Nanobody replacements against a peptidoglycan binding-like domain, one question at a time

The target is a peptidoglycan binding-like domain-containing protein from Streptomyces, numbered from the first residue shown: MTSPASKAPEADRTADEGAETLDETPRPEPAPVLSKGMSGAEVLEMQRRLNQIGRSLKVEEDGQYNGNEVRAISRYQNMFGVEGDPQGVYGPATRSSLESRTQV

The binder is a nanobody, also numbered straight along its chain rather than by an antibody scheme, and it begins as this template: DVQLQESGGGLVQAGGSLRLSCAASGSISSFEATGWWRQAPGKEREFVARIIDGVNPALADSVKGRFTISIDSAENTLALQMNRLKPEDTAVYYCFATDDDAYWGQGTQVTVSS

Computed backbone of the complex, before any changes:
């Protein structure tokens, strides 16, 4: 488990003008990435949000991220064009997309 | 067990048009979602377009105004009409569909030359 520090990571990068760089600079204290094997209130909220979308995304609201959640998140990503997170992983892009169309 | 098969890929000049089709072994209109993703060599896959419940289309910003997605109920196919093609549209295009499970086709190559 990495603890987020209060300082911004890599705010001052070397500027190689003309080189394509990813703007993957993480923000301080980002929302947690959820993946298989995790549990808790953040997983439960994700499950409740998935259950608002469609029949193919229904999961048990048990706060456990298992194979069912991996499949549901992967399906969500494909259905709604989510890029930038690994398949089946509830990262920042998937969270932003799902939160934008659901209520808790 | 649903099978998806893409067709309609090929070589086309920039500014040209191409129509991709995706045939399904089951009823294409019954899926909760159908759509297209693409992948160019050495790149991450990229969303192109989808339809929710057979009637609710959305397209990626990069293709809006140029591509149209539709279901052809008579032919039982998902179609992607691609107009004003650019070299950056060059990729393998994959059809997908979801109901209680998720399905992918094998892909069809689209190459846009300048």
């Amino acid at each position: 488990m990495t603890s987020p520090a209060s300082k911004a990571p890599e705010a001052d990068r070397t500027a190689d003008e003309g080189a394509e760089t990813l703007d993957e600079t993480p923000r301080p204290e980002p929302a947690p990435v959820l993946s298989k094997g995790m549990s808790g209130a953040e997983v439960l909220e994700m499950q409740r949000r998935l259950n608002q979308i469609g029949r193919s995304l229904k999961v048990e609201e048990d706060g456990q991220y298992n194979g069912n959640e991996v499949r549901a998140i992967s399906r969500y990503q494909n259905m709604f064009g989510v890029e930038g997170d690994p398949q089946g992983v509830y990262g920042p892009a998937t969270r932003s997309s799902l939160e934008s169309r659901t209520q808790v | 067990d649903v099978q998806l098969q893409e067709s309609g890929g090929g070589l086309v000049q920039a500014g040209g048009s191409l129509r991709l089709s995706c045939a399904a072994s089951g009823s294409i209109s019954s899926f909760e979602a159908t759509g297209w993703w693409r992948q160019a060599p050495g790149k991450e896959r990229e969303f192109v377009a989808r339809i929710i419940d057979g009637v609710n289309p959305a397209l990626a910003d990069s293709v809006k105004g140029r591509f149209t997605i539709s279901i052809d109920s008579a032919e039982n196919t998902l179609a992607l009409q691609m107009n004003r093609l650019k070299p950056e549209d060059t990729a393998v295009y994959y059809c997908f569909a979801t109901d209680d499970d998720a399905y992918w086709g094998q892909g069809t190559q689209v190459t846009v030359s300048s």

All structures and outcomes here, good or bad, are computed from modelled interfaces, not measured in an experiment.

Start with Glu32 to Thr, in the nanobody's first binding loop, CDR1. In the template, the Glu32 side chain hydrogen-bonds to the target's Ser56 and to the backbone of the target's Arg55 and Ser56, and it lies against the target's Gly54, Arg55 and Met79. Does the candidate lose or gain affinity relative to the template? It is predicted to lose affinity, and by a wide margin, so Glu32 stays. The model gives no trustworthy position for Thr32, so its contacts can't be read. A likely reason is that threonine is shorter and has no negative charge, which leaves it poorly equipped to replace that set of hydrogen bonds.

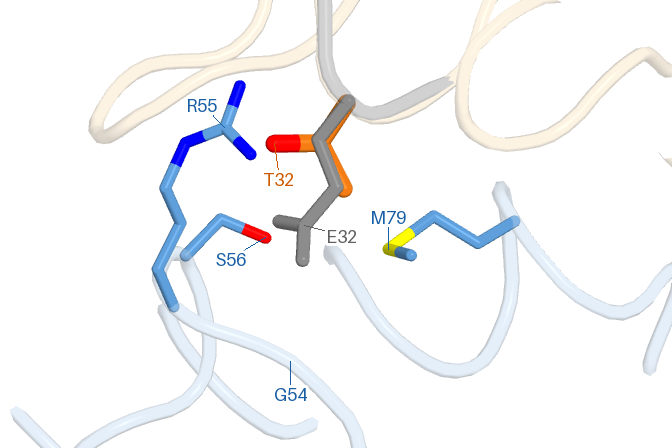
Glu32 to Thr, with the old side chain in gray, the new one in orange and the target's Gly54, Arg55, Ser56 and Met79 in blue; the variant is laid onto the earlier pose. Here and below, any dashes link polar atoms that lie close in one sampled model; the text counts only contacts that most of the models share.

Now move to CDR3, the third binding loop, where the template's Phe96 rests against the target's Asn78 and Met79. What is your verdict on Phe96 to Asn? Strongly detrimental, by prediction, and the template is unchanged. No reliable placement emerges for Asn96. Asparagine is smaller and polar, so it probably offers Met79 a much poorer nonpolar surface than phenylalanine's ring does.

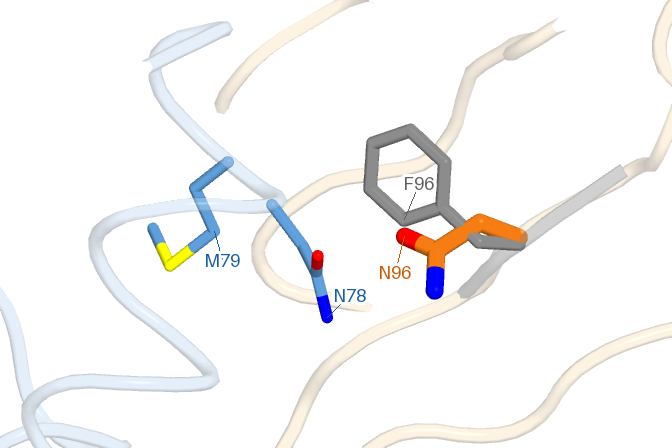
Phe96 to Asn, laid onto the earlier pose, beside the target's Asn78 and Met79.

Asp99, also in CDR3, has only a marginal contact with the target's Ser56. If Asp99 to Tyr were adopted, would it be worth keeping for binding? No, predicted binding declines sharply with it, and Asp99 remains. The old contact is too slight to explain so large a drop, and the pose of Tyr99 is too uncertain to help. Tyrosine is bulkier and lacks aspartate's negative charge, and either difference could matter.

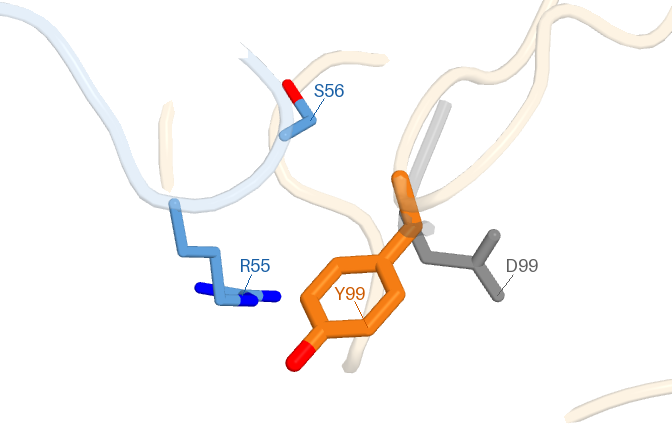
Asp99 to Tyr, laid onto the earlier pose, near the target's Arg55 and Ser56.

Return to Phe96, which touches the target's Asn78 and Met79, and try a nonpolar substitute: Phe96 to Leu. After this replacement, how well does the binder bind? Probably much less well than before, according to the prediction, so Phe96 is kept. Leu96 has no dependable modelled position. Leucine is nonpolar too, which suggests that greasiness alone is not enough here and that the larger, flat aromatic ring matters.

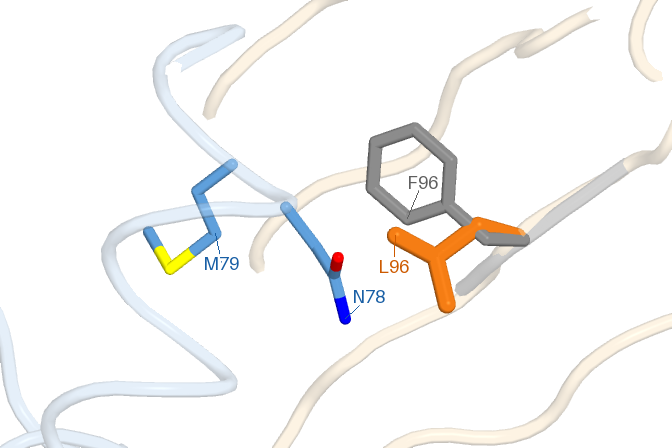
Phe96 to Leu, laid onto the earlier pose, beside the target's Asn78 and Met79.

Ala33 in CDR1 is a small residue sitting against the target's Met79. Would a much larger nonpolar side chain there, Ala33 to Phe, lose or gain affinity relative to the template? The computed answer is a large loss of affinity, and Ala33 stays. The model can't place Phe33 with confidence. Since both residues are nonpolar, the likely problem is size: the ring may need more room than this spot allows.

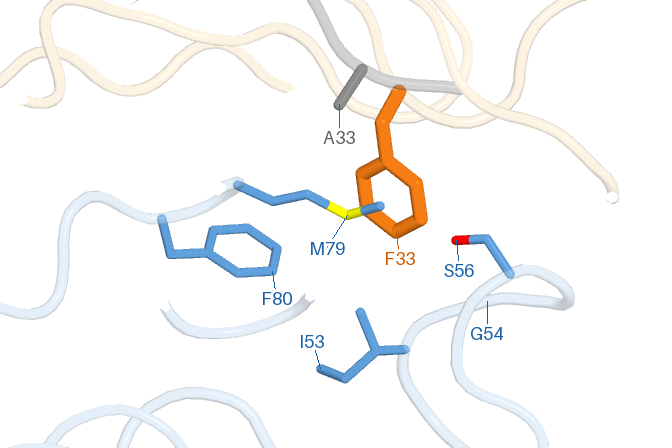
Ala33 to Phe, with the target's Ile53, Gly54, Ser56, Met79 and Phe80 nearby.

Glu32 comes up again, still hydrogen-bonded to the target's Ser56 and to the backbone of Arg55 and Ser56, and still packed on Gly54, Arg55 and Met79. What is the verdict on Glu32 to Lys? Detrimental, as modelled, though the drop is not in the largest class. The template keeps Glu32. Lys32 has no settled pose. Lysine reverses the charge, and a positive side chain close to the target's own positive Arg55 is probably unwelcome.

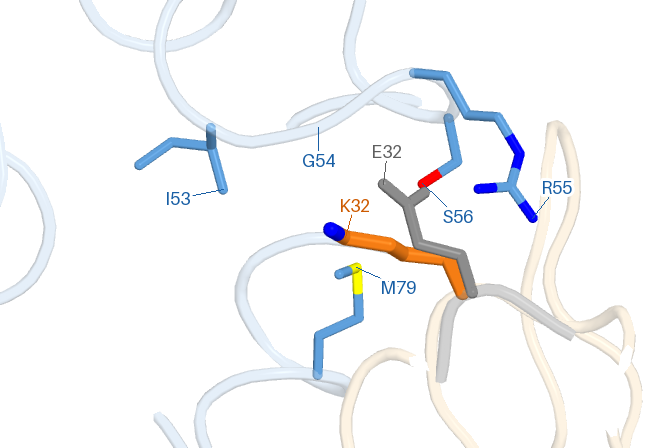
Glu32 to Lys, laid onto the earlier pose, near the target's Ile53, Gly54, Arg55, Ser56 and Met79.

The next candidate carries three replacements together: Ser30 to Asp in CDR1, Pro57 to Ile in CDR2, the second binding loop, and Asp101 to Gly in CDR3. Ser30 uses its backbone to hydrogen-bond to the target's Arg55, Pro57 has no steady contact with the target, and Asp101 forms a salt bridge with the target's Arg75. If all three were adopted, would they be worth keeping? Yes, predicted binding improves with them, and the template now carries Asp30, Ile57 and Gly101. The contacts don't explain the gain. Asp30 keeps the same backbone hydrogen bond, Ile57 still has no steady contact, and Gly101 only grazes Arg75, so the salt bridge is gone. Because the three arrive together, none can be credited alone.

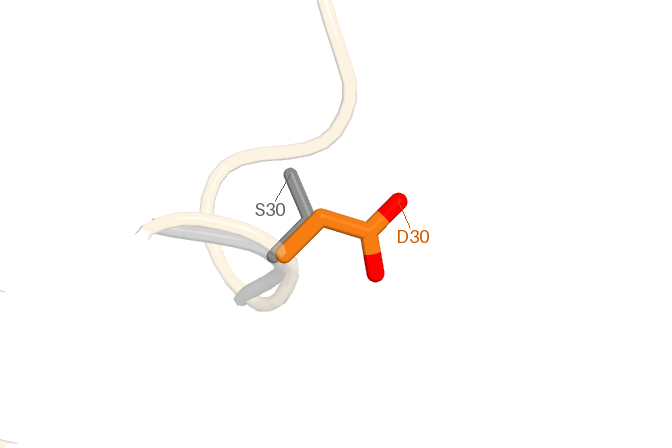
Ser30 to Asp, one of the three replacements, with no target residue close enough to be drawn.

Beside Gly101 is Ala102, which packs on the target's Arg75. After Ala102 to Leu, how well does the binder bind? Probably better than before, by prediction, so Leu102 joins the template. Leu102 now packs on the target's Asn78 instead of Arg75, while Asp30 loses its backbone hydrogen bond to Arg55. The replacement is made on its own, so the gain belongs to it. Leucine's larger nonpolar side chain may simply cover more of the surface than alanine can.

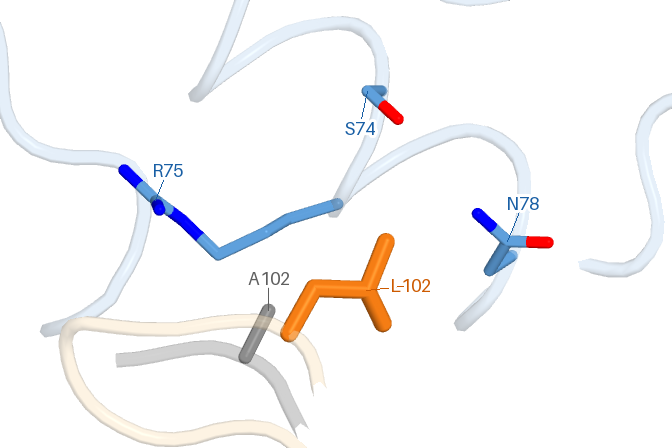
Ala102 to Leu, near the target's Ser74, Arg75 and Asn78.

With the improved template, Glu32 has the same contacts as before: hydrogen bonds to Ser56 and to the backbone of Arg55 and Ser56, and packing on Gly54, Arg55 and Met79. Does Glu32 to Tyr lose or gain affinity? It is expected to lose a great deal, and Glu32 stays. Tyr32 can't be positioned reliably. Tyrosine can still form hydrogen bonds, but it has no negative charge and is much bulkier, so it is probably a poor stand-in for glutamate.

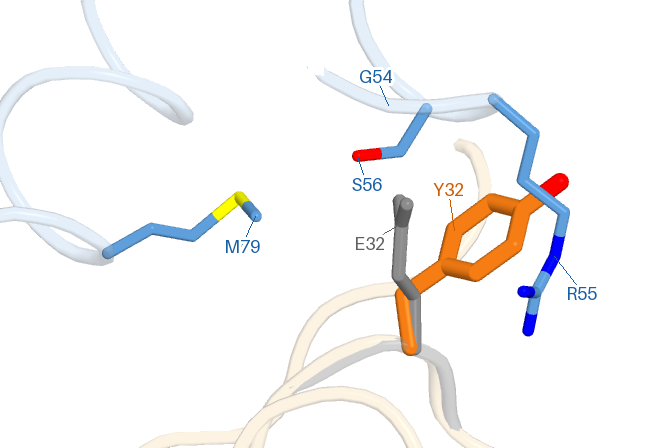
Glu32 to Tyr, laid onto the earlier pose, near the target's Gly54, Arg55, Ser56 and Met79.

What if the ring has no hydroxyl? Glu32 to Phe removes the same hydrogen bonds to Ser56 and to the backbone of Arg55 and Ser56, but offers a nonpolar face to a site that includes Met79. Verdict? Heavily detrimental, the model predicts, and the template holds. Again the new side chain has no credible pose. Phenylalanine's side chain can't make ordinary hydrogen bonds, so any packing it gains probably doesn't make up for those it gives up.

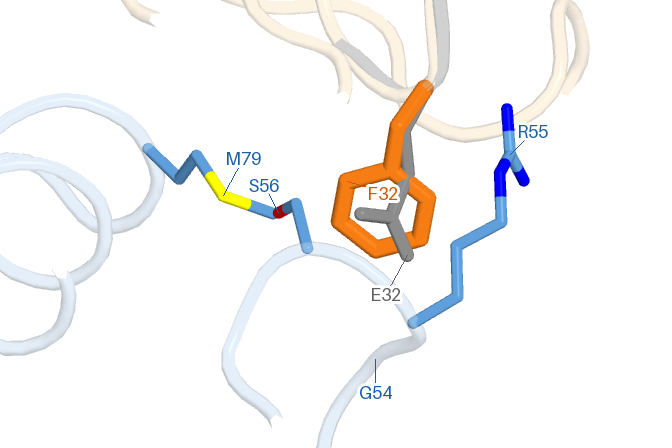
Glu32 to Phe, laid onto the earlier pose, near the target's Gly54, Arg55, Ser56 and Met79.

Another three-part candidate combines Glu32 to Asp, Asp99 to Tyr and Gly101 to Asp. Glu32 has its usual hydrogen bonds and packing, Asp99 lightly touches the target's Ser56 and Arg55 is not among its contacts, though Arg75 is grazed, and Gly101 also only grazes Arg75. Would this set be worth keeping? No, computed binding falls steeply with it, and all three template residues stay. This time the pose can be read. Asp32 keeps its hydrogen bonds to the backbone of Arg55 and Ser56 but loses the one to Ser56's side chain and the packing. Tyr99 hydrogen-bonds to and packs on Arg55, and its backbone bonds with that of Ser56. Asp101 forms a salt bridge with Arg75. Elsewhere, the binder's Ile52 leaves Met79, Asp53 loses its salt bridge with Arg55, and the binder's Arg50 comes near the target's Arg101, which has the same charge. The new contacts probably don't repay these losses, but the set can't show which replacement is to blame.

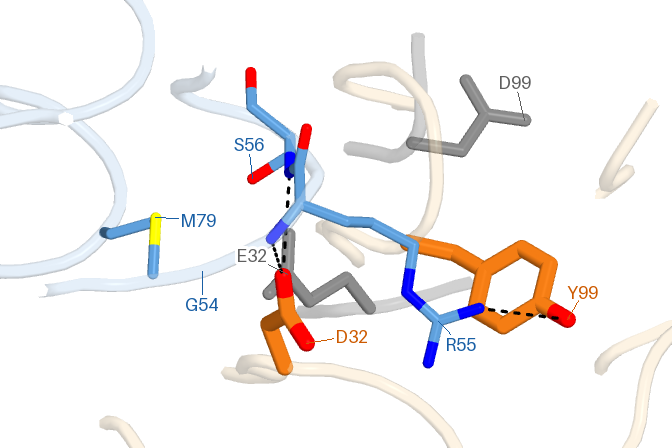
Glu32 to Asp and Asp99 to Tyr, near the target's Gly54, Arg55, Ser56 and Met79.

Take Glu32 once more, with its contacts to the target's Gly54, Arg55, Ser56 and Met79 intact, and try the largest side chain of all: Glu32 to Trp. How well does the binder bind afterwards? Probably far less well than before, by prediction, so Glu32 remains. Trp32 has no pose worth trusting. Tryptophan is very large and uncharged, and it probably can't restore the hydrogen bonds that glutamate makes.

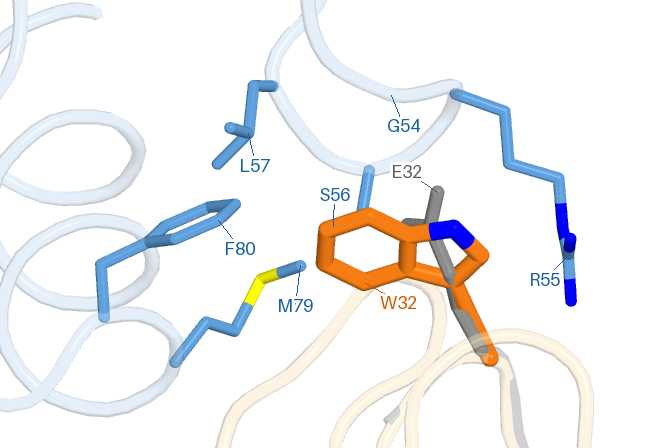
Glu32 to Trp, laid onto the earlier pose, near the target's Gly54, Arg55, Ser56, Leu57, Met79 and Phe80.

Phe96 still leans on the target's Asn78 and Met79. Phe96 to His keeps an aromatic ring but makes it smaller and more polar. Does this candidate lose or gain affinity relative to the template? A large loss is predicted, and Phe96 is retained. The model leaves His96 without a firm position. The likely lesson is that an aromatic ring is not sufficient by itself, and that phenylalanine's greater nonpolar surface also counts.

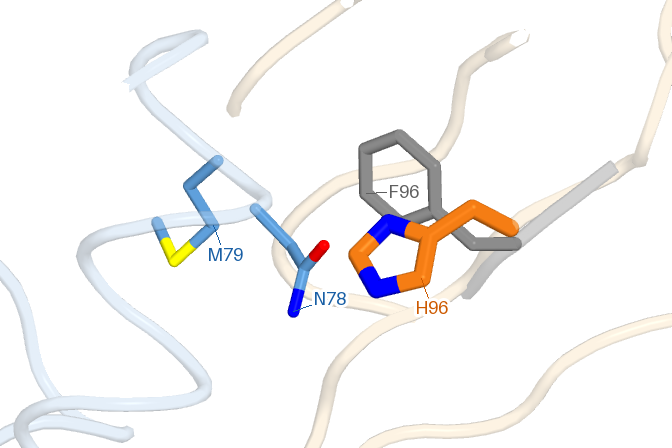
Phe96 to His, laid onto the earlier pose, beside the target's Asn78 and Met79.

In CDR2, the side chain of Arg50 hydrogen-bonds to the backbone of the target's Met79. Verdict on Arg50 to Glu? Severely detrimental in the prediction, so Arg50 stays. Glu50 gets no confident placement. The replacement swaps a long positive side chain for a shorter negative one, which probably costs the hydrogen bond to Met79.

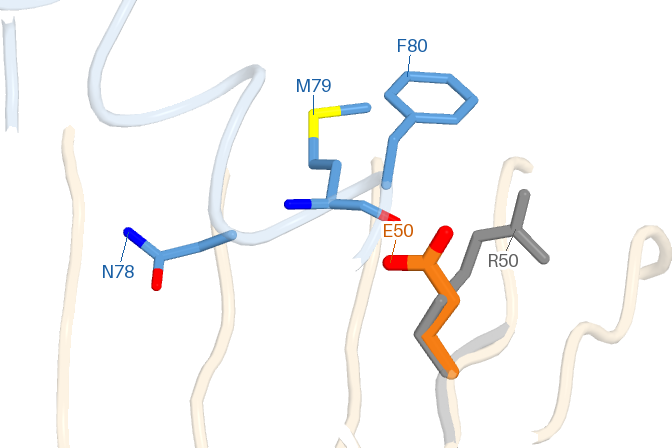
Arg50 to Glu, laid onto the earlier pose, near the target's Asn78, Met79 and Phe80.

Next come Ala33 to Tyr, Asp53 to Ser and Leu102 to Tyr, all in one candidate. In the template Ala33 packs on the target's Met79, Asp53 forms a salt bridge with the target's Arg55, and Leu102 packs on the target's Asn78. If the three were adopted, would they be worth keeping? No, predicted binding drops by a large amount, and the template is untouched. None of the new residues can be placed reliably. Serine has no charge with which to form a salt bridge, so losing that link may contribute, but the three effects can't be separated.

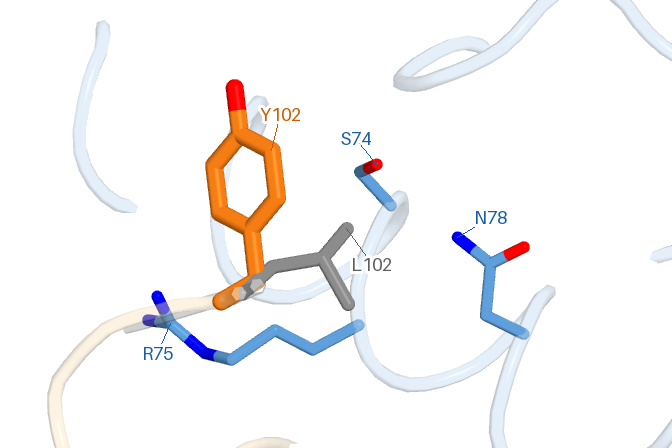
Leu102 to Tyr, laid onto the earlier pose, near the target's Ser74, Arg75 and Asn78.

Three residues at the edge of the contact area change together next: Asp30 to His, Phe31 to Trp and Asp99 to Thr. Asp30 and Phe31 each make only slight contact with the target's Arg55, and Asp99 only slight contact with Ser56 and Arg75. How well does the binder bind after this? Probably much worse than before, as computed, and all three originals stay. The faint old contacts don't account for the size of the drop, and the new side chains have no clear pose. One possibility is that two negative charges are lost near positively charged arginines, though the set doesn't isolate that.

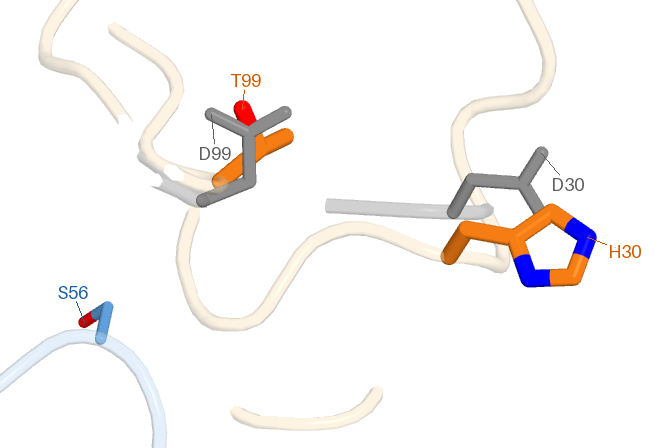
Asp99 to Thr and Asp30 to His, laid onto the earlier pose, near the target's Ser56.

Thr98 in CDR3 packs on the target's Arg75. Thr98 to Val keeps roughly the same size but trades a hydroxyl for a methyl group. Does it lose or gain affinity relative to the template? It is predicted to gain affinity, and Val98 enters the template. Val98 packs on Met79 as well as Arg75. Asp30 regains its backbone hydrogen bond to Arg55, while Ile52 gives up its packing on Met79. As the only replacement made, Val98 earns the credit, and the likely reason is that a fully nonpolar side chain suits nonpolar Met79 better.

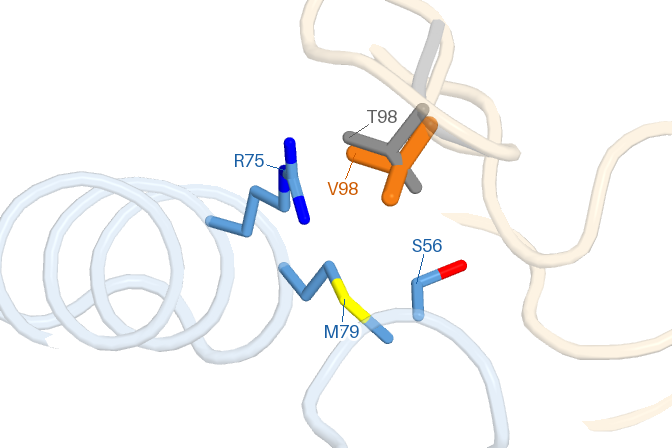
Thr98 to Val, near the target's Ser56, Arg75 and Met79.

One more set: Glu32 to Asp, Ala33 to Gly and Asp99 to Tyr. In the current template, Glu32 has its familiar hydrogen bonds and packing, Ala33 packs on the target's Met79, and Asp99 now forms a salt bridge with the target's Arg55. Verdict? Detrimental, by prediction, though not among the steepest drops, and the template stands. Asp32 forms its own salt bridge with Arg55, hydrogen-bonds to Ser56 and its backbone, and packs on Ser56. However, Gly33 hardly reaches Met79, and Tyr99 makes only light contact with Arg55 and Ser56. Ile52 gains packing on Met79, but Asp53 loses its salt bridge with Arg55, Asp100 loses its backbone hydrogen bond to Arg75, and Arg50 again sits near the like-charged Arg101 of the target. The losses probably outweigh the gains, with no single replacement identified as the cause.

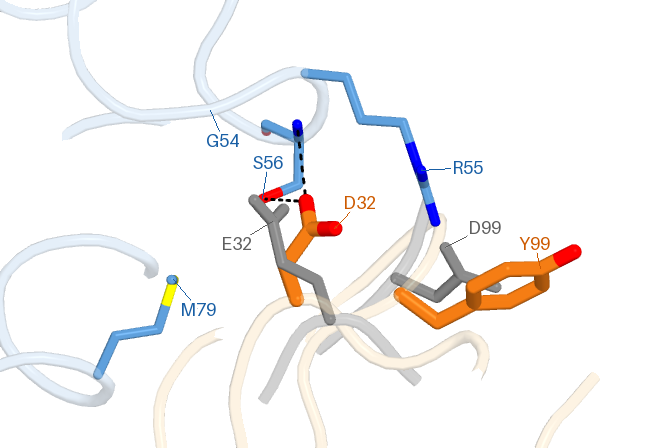
Glu32 to Asp and Asp99 to Tyr, near the target's Gly54, Arg55, Ser56 and Met79.

The best design overall is therefore the template with Val98 in place. It differs from the starting nanobody by Ser30 to Asp, Pro57 to Ile, Thr98 to Val, Asp101 to Gly and Ala102 to Leu, and its predicted binding is far better than at the start: DVQLQESGGGLVQAGGSLRLSCAASGSISDFEATGWWRQAPGKEREFVARIIDGVNIALADSVKGRFTISIDSAENTLALQMNRLKPEDTAVYYCFAVDDGLYWGQGTQVTVSS

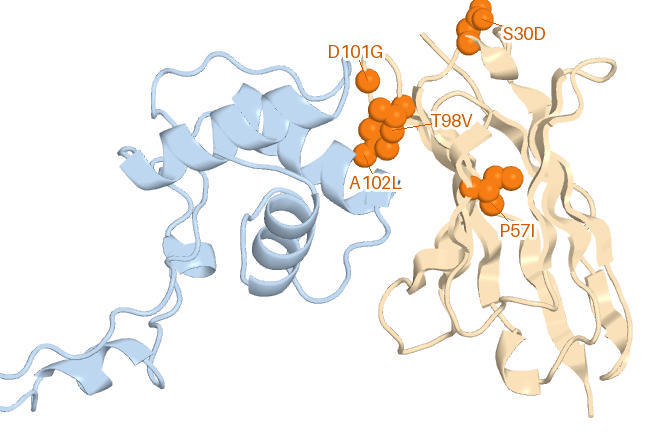
The whole final complex, with the target in pale blue, the binder in pale orange and the side chains that differ from the start as orange spheres.

So what does this target want from a binder? At position 32, the predictions favor glutamate, whose negative side chain hydrogen-bonds around the target's Arg55 and Ser56. Threonine, lysine, tyrosine, phenylalanine and tryptophan all lose there on their own. Aspartate loses only in company, so its own effect is unknown.

At position 96, facing Asn78 and Met79, they favor phenylalanine, a ring that is both large and nonpolar; asparagine, leucine and histidine each fall well short. Position 33, against Met79, seems to want something small. Phenylalanine alone is a large step down, while tyrosine and glycine were tried only within losing sets. At position 50, a positive arginine that reaches the backbone of Met79 is favored over glutamate.

Positions 98 and 102 reward nonpolar side chains: valine over threonine near Arg75 and Met79, and leucine over alanine near Asn78. Position 99 favors aspartate over tyrosine, though the contacts explain this only in part. Asp53, which pairs with Arg55, looks worth keeping, but its replacement was never tested alone. The gain from Asp30, Ile57 and Gly101 belongs to the three as a group.

Overall, the predictions favor negative charge near Arg55, a snug nonpolar surface over Met79 and Asn78, and caution about adding bulk at positions 32 and 33. They also warn against counting contacts: a set can gain a salt bridge and still be predicted to bind less well.